Interviewer: What surface does this 67-residue minibinder cover on its target, a G3E family GTPase from Actinomycetes?

The target sequence is: MTASRLPVTAVTAVDAASRDAAVLSVQLDAPDVVVVRHDLTGAGQGLLRRVVSDGTGALEDVVVPLEHACLACAVREDLLPTLVRVAELDRWSAALLALPLASEPVPVVRGLLGMLDGAAAHRSVRQLLSLAGVVAVVDGATAEHDLFCDDLLDERDLAHGDGDARSVGEVLARQLRSADLVLAPGADARTLTLLEHLALPGTVQVDGASDLAADHLLRSRHDPRASRGWDDPRAVAPSGAPDAHGVWTLDLHDWRPAHPERLRENLEALADGRLVGRGRFWLPTRPDAVGMWDGAGGQLSIGDAGPWDATGVPVERSTRLVVTGVEEDPALVRDAFAASLLTDAELARGLARWAGRSDGFEPWLGDVQVGGAA

The starting binder is: LPEPVKTKVFGPTPSELYDVIEAEYRRIIDLDNNPAYQIVAYLDFKLDPETGLYRAFVIRIPKDHRY

Computed backbone of the complex, before any changes:
């Protein structure tokens, strides 16, 4: 056995009570585990509070200014250096990361797997730390409301800075699909079904509901190869959970591109209401770019996710939206998806006619490339 | 580097809101087309309680910025 790494478990939540319950469980039952908590202010001041504690109590409680109120910035500038220092002290058997409320876990995962720049120590992050797991803790009594309520992070003082326009539902959905374990204390059967539709297969704890036991939270679960596809629209797939309790999922998958004008006309039908949707699309004006689709909480986010053959998760050109709904008519969503695609007649005219045309998606995807790649 | 710019925009219908979003994108690009930044639009299908209109946010943030 070479020198063992410090195993790290990260906790995500959208509410303080859920995060605090996980922290308290570890502090009471695992006194040899260090807890590193980050708190961001809801205002755009760029201040990070770091609390480091264990079974003996608080060891550090400091406020650190950040250049930008950015989770990846906080990970690089504070979290990774803190974890390296904690590992070098060799005082604890594991670390629990209580991430800022409304954190998306991928930047933390990337940091712990040594994929971020600037791990400036005589030892690398990969030599001292290992990722044991990512745990999403969800208030089961409020989860359905939080997914569909249209609340913005800013309206709950959860925004990570002045530019943060994300919804609570969008963030919760991202936490669910980027976790090794989902715990939902207080969830009823409908809520558990909804979480099973939105989380990765087999990650929702259904028996013994709300088991926040420290050894359960800290169990090593993470497969770093599987997490390469987390939050990647190329890797989108339905969870496979059966429809029940008014919860359904559509896997809307077609090789065709979306017609830019018809897609814009159908955004509301595809994304508004009690729907959570994720996936990818392409436009005939941008055949080499993956359009990322992320709809939750009455808000739609679209972005350029790069080329189809991006390292790690290549996929053939296609439009795929995985849409989960509660009490909405799935036929209306299916019809809107079909109406958004180029028709066979339009495809028969060839795609070259689309080259260089403005498509109305410039605020999401940037200007259409003129002249293209050589 | 300039600080992030966040603009709230409104329209009485989704179609008119999309036109306003595109116009705001153009305004920002015409003022400062800096490749170190990206512009992101967040479309909100909820009517704004103060105006009664559909709203969106058009935001200029550093490239690769993640929350």

Designer: The binder's helix lies against the target's Glu362, Pro363, Trp364 and Asp367. Its second strand pairs with the target strand at Leu300, while its third strand and tail reach the target loop around Ala165. All structures and binding outcomes here are computed, not measured. Each step is compared with the parent sequence, the best design so far.

Interviewer: What does Y25R do in the binder's helix?

Designer: It is predicted to bind far worse. Tyr25 rests against the target's Glu362 and Pro363 and hydrogen-bonds to Asp367. Arginine might seem suited to this acidic patch, but the variant cannot be placed reliably, which suggests that charge cannot replace the ring and its hydroxyl.

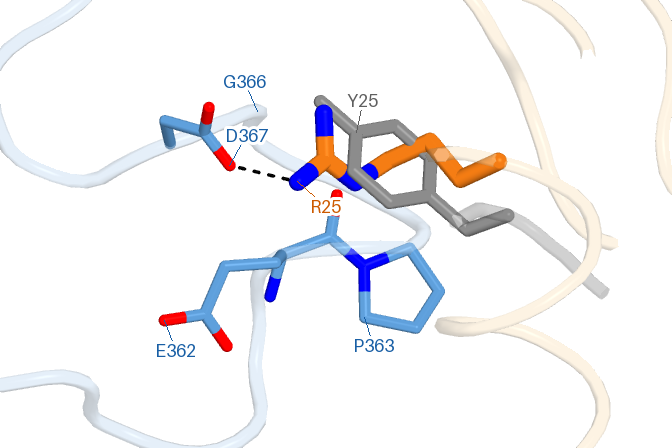
Y25R is shown with the old side chain gray, the new one orange, and target residues including Glu362, Pro363 and Asp367 blue. Here and below, any dashes link polar atoms that lie close in one sampled model; some don't hold up in repeat predictions, and the text doesn't count them.

Interviewer: What about E22H+Y42F?

Designer: Predicted binding is about the same, and the parent sequence stays. In the helix, His22 touches the target's Glu362, replacing a like-charge pairing. On the second strand, Phe42 keeps the tyrosine's contact with target Gln299 but loses Ala165 and Ser301. The effects may be small, or may cancel.

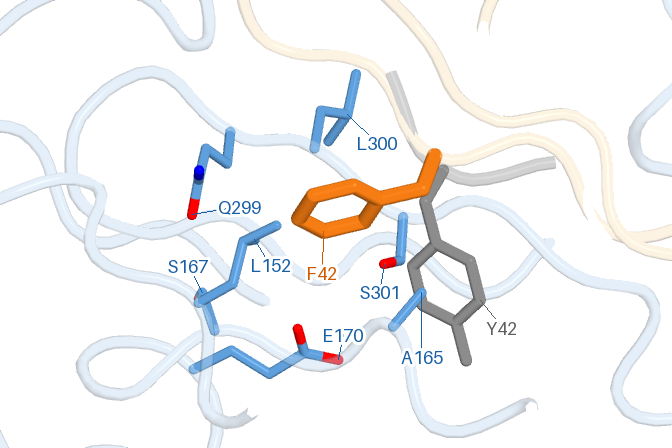
Y42F is shown with target Ala165, Gln299 and Ser301.

Interviewer: And D44R, on the second strand?

Designer: It is predicted to bind far better, and joins the parent sequence. Asp44 hardly reaches the target, whereas Arg44 forms a salt bridge with target Asp150, hydrogen-bonds to its backbone and to Gln299, and lies against Leu152. The gain could come from these contacts, from removing a negative charge near Asp150, or both.

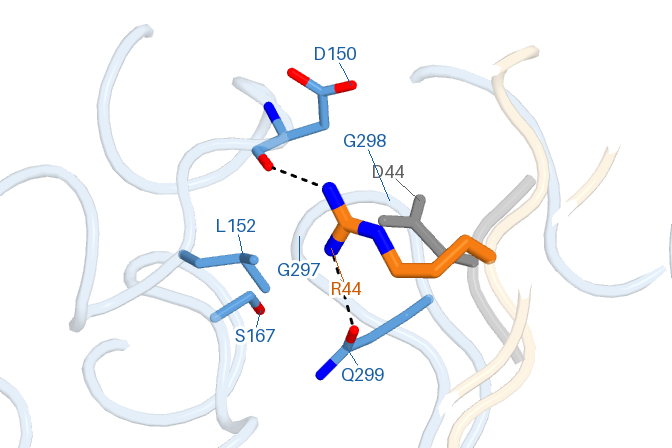
D44R is shown with target Asp150, Leu152 and Gln299.

Interviewer: How does I21L+E22I+Y25T+A41W fare?

Designer: The calculation strongly disfavors it and finds no dependable binding arrangement. In the parent sequence, Ile21 and Ala41 both touch the target's Trp364. Tryptophan may crowd that spot, and threonine probably lacks the reach of Tyr25, but no single mutation can be blamed.

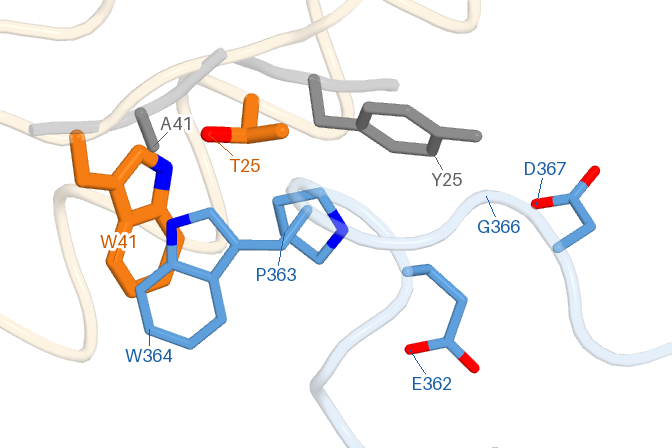
A41W and Y25T are shown with target Pro363, Trp364 and Asp367.

Interviewer: What happens with R44H+F57I?

Designer: Predicted binding is weaker. His44 keeps contact with target Leu152 and Gln299 but loses the bonds to Asp150. On the third strand, Ile57 still touches target Ala165 but, unlike phenylalanine, misses Leu152. Either loss could contribute.

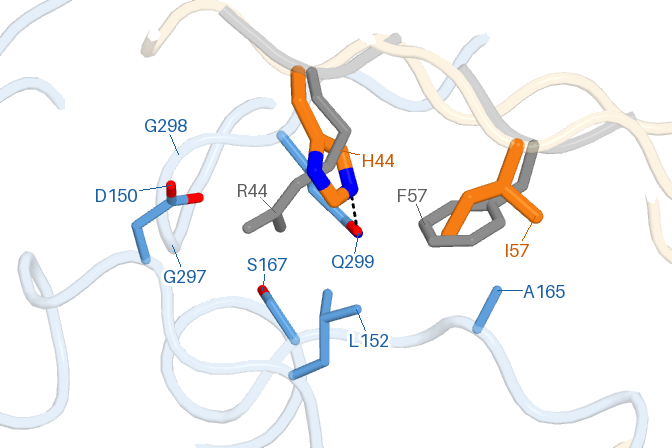
R44H+F57I is shown with target Asp150, Leu152, Ala165 and Gln299.

Interviewer: And R55Y+R66Y?

Designer: This step is predicted to be harmless, with no gain to carry forward. Binder position 55 has no steady contact with either side chain. In the tail, Tyr66 keeps the arginine's backbone hydrogen bond with target Leu71 and its packing against Ala72 and Pro107, so little changes.

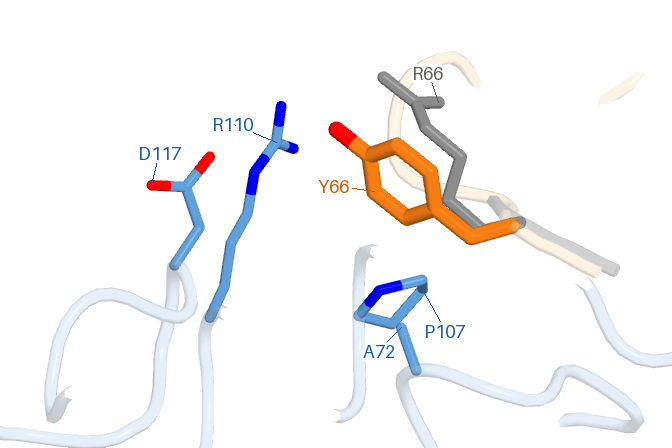
R66Y is shown with target Ala72, Pro107 and Arg110.

Interviewer: What comes of I39F+R44K+F57Q+I59K?

Designer: It is predicted to destabilize the complex greatly. Lys44 preserves the salt bridge to target Asp150, but neither it nor Gln57 retains the packing against target Leu152. Binder positions 39 and 59 make little contact before or after. The binder's Phe45 also loses its backbone hydrogen bond to target Gly298. The salt bridge apparently cannot compensate.

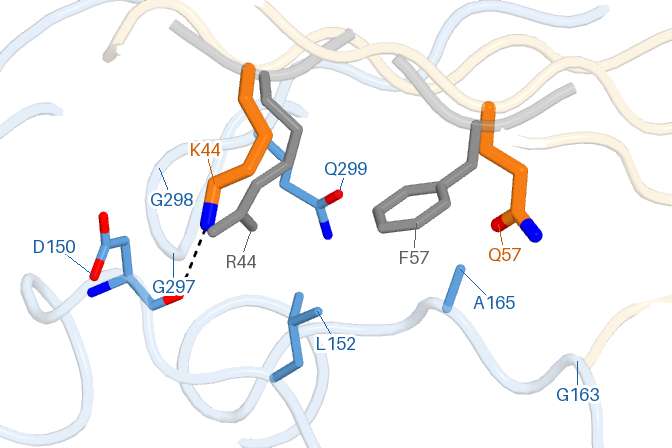
R44K and F57Q are shown with target Asp150, Leu152, Ala165 and Gln299.

Interviewer: What does R26V do in the helix?

Designer: Predicted binding is far weaker, with no trustworthy placement of the binder. Arg26 forms a salt bridge with the target's Asp367, which short, uncharged valine cannot make. Since this mutation stands alone, that pairing looks important.

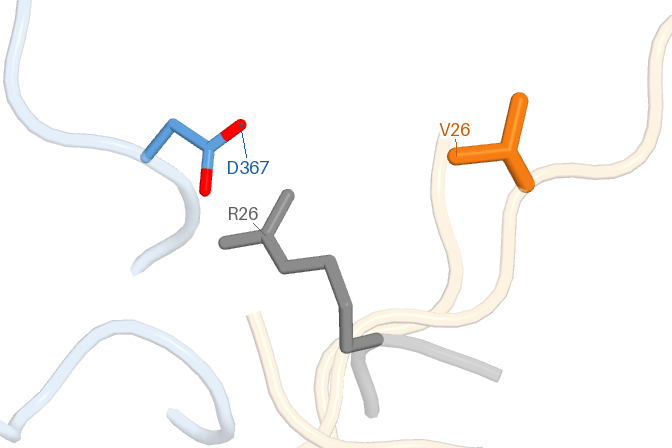
R26V is overlaid on the parent's pose, with target Asp367.

Interviewer: And R26Y+Y67H?

Designer: This pair is predicted to be very harmful, and its position on the target is uncertain. It removes the charge facing target Asp367 and shrinks the binder's terminal Tyr67, which lies against target His160, Gly163, Asp164 and Arg166. Losing Arg26 may be explanation enough, so the histidine's effect is unknown.

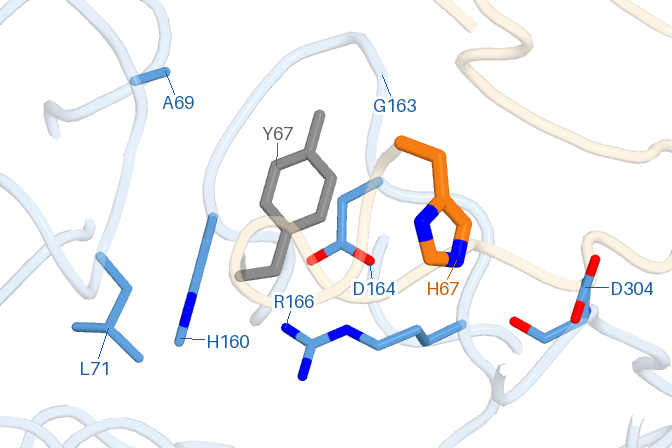
Y67H is overlaid on the parent's pose, with target His160, Asp164 and Arg166.

Interviewer: How about A41V+R66E?

Designer: The calculation favors it, and both mutations enter the parent sequence. Val41 touches target Pro363 as well as Trp364, although the alanine's backbone hydrogen bond is gone. Glu66 keeps the arginine's contacts and adds a salt bridge to target Arg110. Fuller nonpolar packing and better charge matching are both plausible causes.

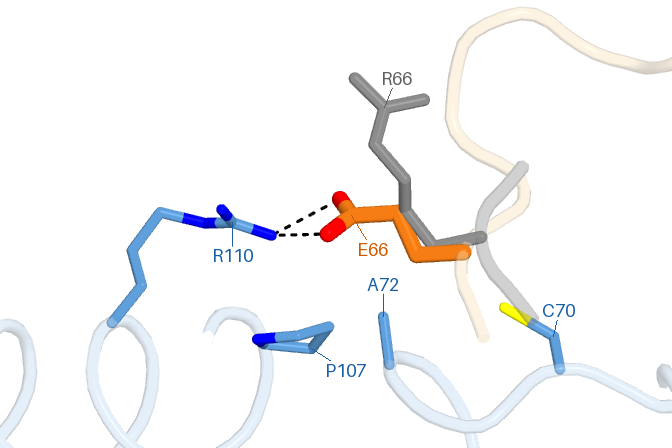
R66E is shown with target Ala72, Pro107 and Arg110.

Interviewer: What does P4I+P14L+R44I+I59V do?

Designer: It is predicted to bind better, and becomes the parent sequence. Where the prolines make little or no contact, Ile4 in a loop reaches target Ala69 and Leu14 in the helix reaches target Glu268. Ile44 still lies against target Gln299 but gives up the arginine's polar bonds, and Val59 loses target Ala165. The new packing may outweigh those losses. The salt bridge at position 44 appears dispensable here, though isoleucine itself need not be an improvement.

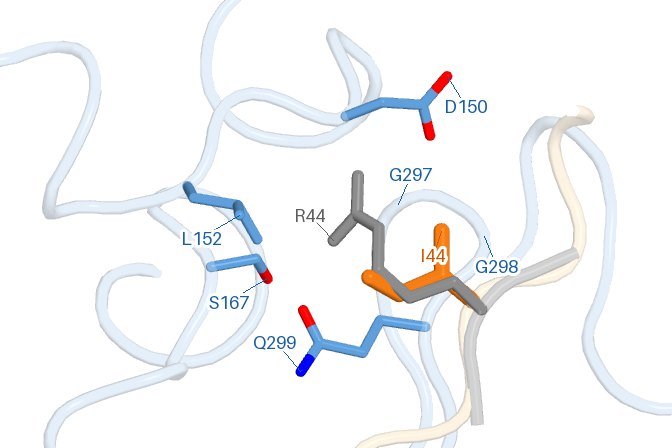
R44I is shown with target Asp150, Leu152 and Gln299.

Interviewer: And Y42I?

Designer: It is predicted to destabilize the complex. Tyr42 spans the target's Ala165, Arg166 and Gln299, while isoleucine misses Arg166. Together with the tolerated phenylalanine in an earlier step, this suggests that a broad aromatic ring suits the site.

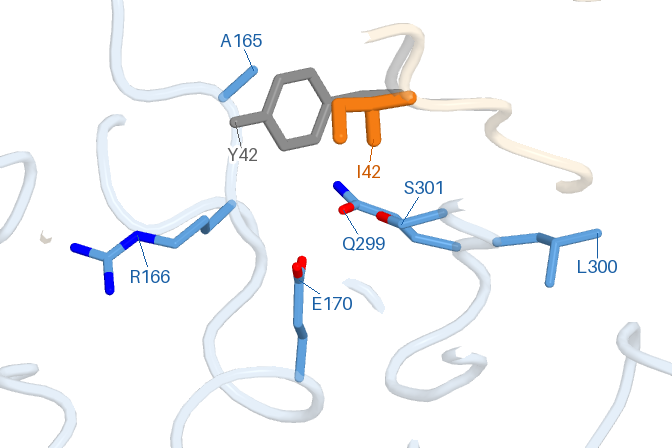
Y42I is shown with target Ala165, Arg166 and Gln299.

Interviewer: What about E22Y?

Designer: Predicted binding is essentially unchanged, so Glu22 stays. Tyrosine removes the like charge beside target Glu362 and rests against Gly360, Glu362 and Pro363. The contacts do not explain why this brings no gain.

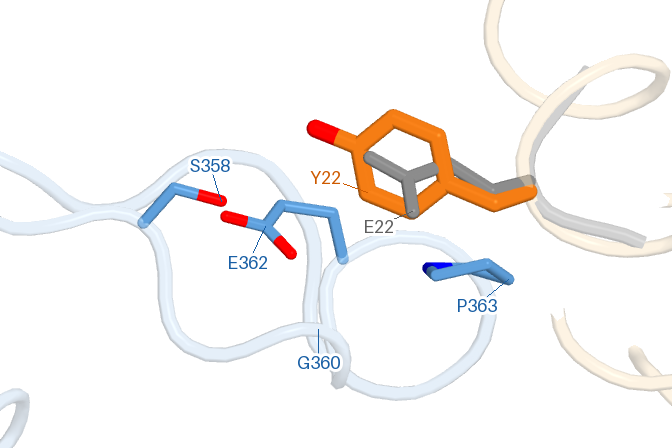
E22Y is shown with target Gly360, Glu362 and Pro363.

Interviewer: How does E22D+F45Y+K46Y+Y54R fare?

Designer: It is predicted to bind far worse. In a binder loop, Phe45 sits among target Leu267, Ala271 and Leu300; tyrosine trades the packing against Leu267 for a hydrogen bond to its backbone. Tyr46 loses the lysine's salt bridge to target Asp150 while bonding to the backbone of Phe148. Arg54 gains a salt bridge to target Glu268, and Asp22 keeps the like charge. A hydroxyl in a largely nonpolar site may be costly, as may losing the lysine, but neither is isolated.

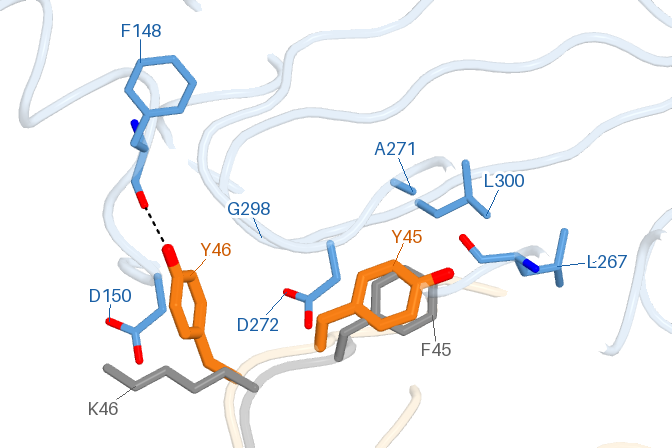
F45Y and K46Y are shown with target Phe148, Asp150, Leu267 and Leu300.

Interviewer: And I39W+V41F+F57E+Y67K?

Designer: The calculation strongly disfavors it, and no credible complex emerges. Binder Ile39 only grazes the target, but phenylalanine may overfill Val41's place beside target Trp364. Glu57 and Lys67 substitute charges for rings that rest against target loops. Any of these could contribute.

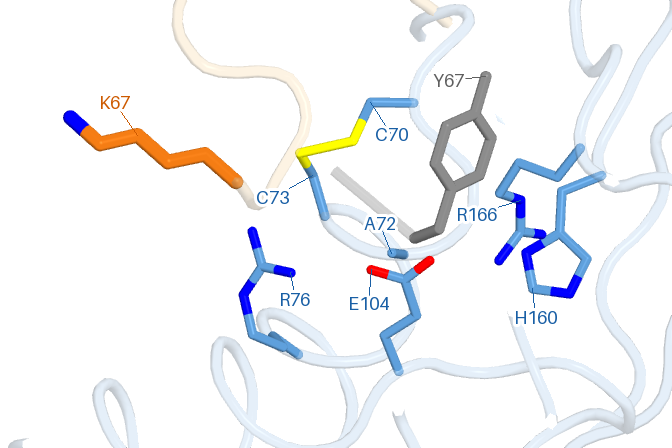
Y67K is overlaid on the parent's pose, with target Glu104, His160 and Arg166.

Interviewer: Which design ranks best overall?

Designer: The one carrying P4I+P14L+A41V+D44I+I59V+R66E, which is predicted to bind far better than the start. Its interface is modeled with confidence, and there its Glu66 pairs with target Arg76 rather than Arg110.

Its sequence is: LPEIVKTKVFGPTLSELYDVIEAEYRRIIDLDNNPAYQIVVYLIFKLDPETGLYRAFVVRIPKDHEY

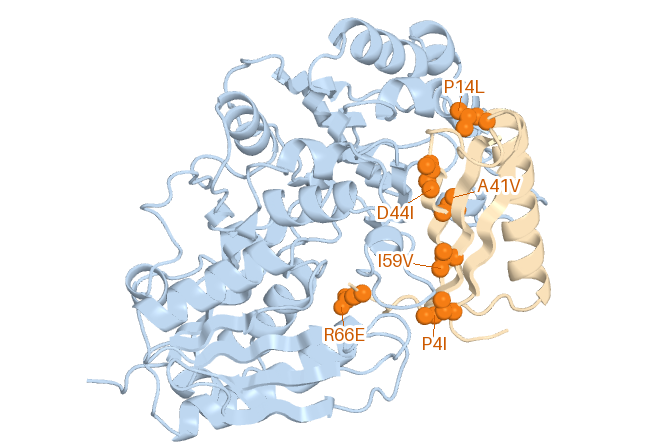
The final complex is shown with the target pale blue, the binder pale orange, and side chains that differ from the start as orange spheres.

Interviewer: What does this target want from a binder?

Designer: The predictions most clearly favor Tyr25 and Arg26 on the binder's helix, facing target Asp367, and an aromatic residue at binder position 42. At position 44, they favor arginine over aspartate near target Asp150, and accept isoleucine alongside other mutations.

Less certainly, because the mutations come in groups, they favor modest nonpolar side chains at binder positions 4, 14, 21 and 41, phenylalanine at 45 and 57, lysine at 46, glutamate at 66 and tyrosine at 67. The best model also keeps backbone pairing from binder Leu43 and Phe45 to target Leu300 and Gly298. Binder position 22 is tolerant.

The predictions argue against removing Tyr25 or Arg26, and against combinations that put a bulky ring at position 41 or make the contacting aromatic residues more polar.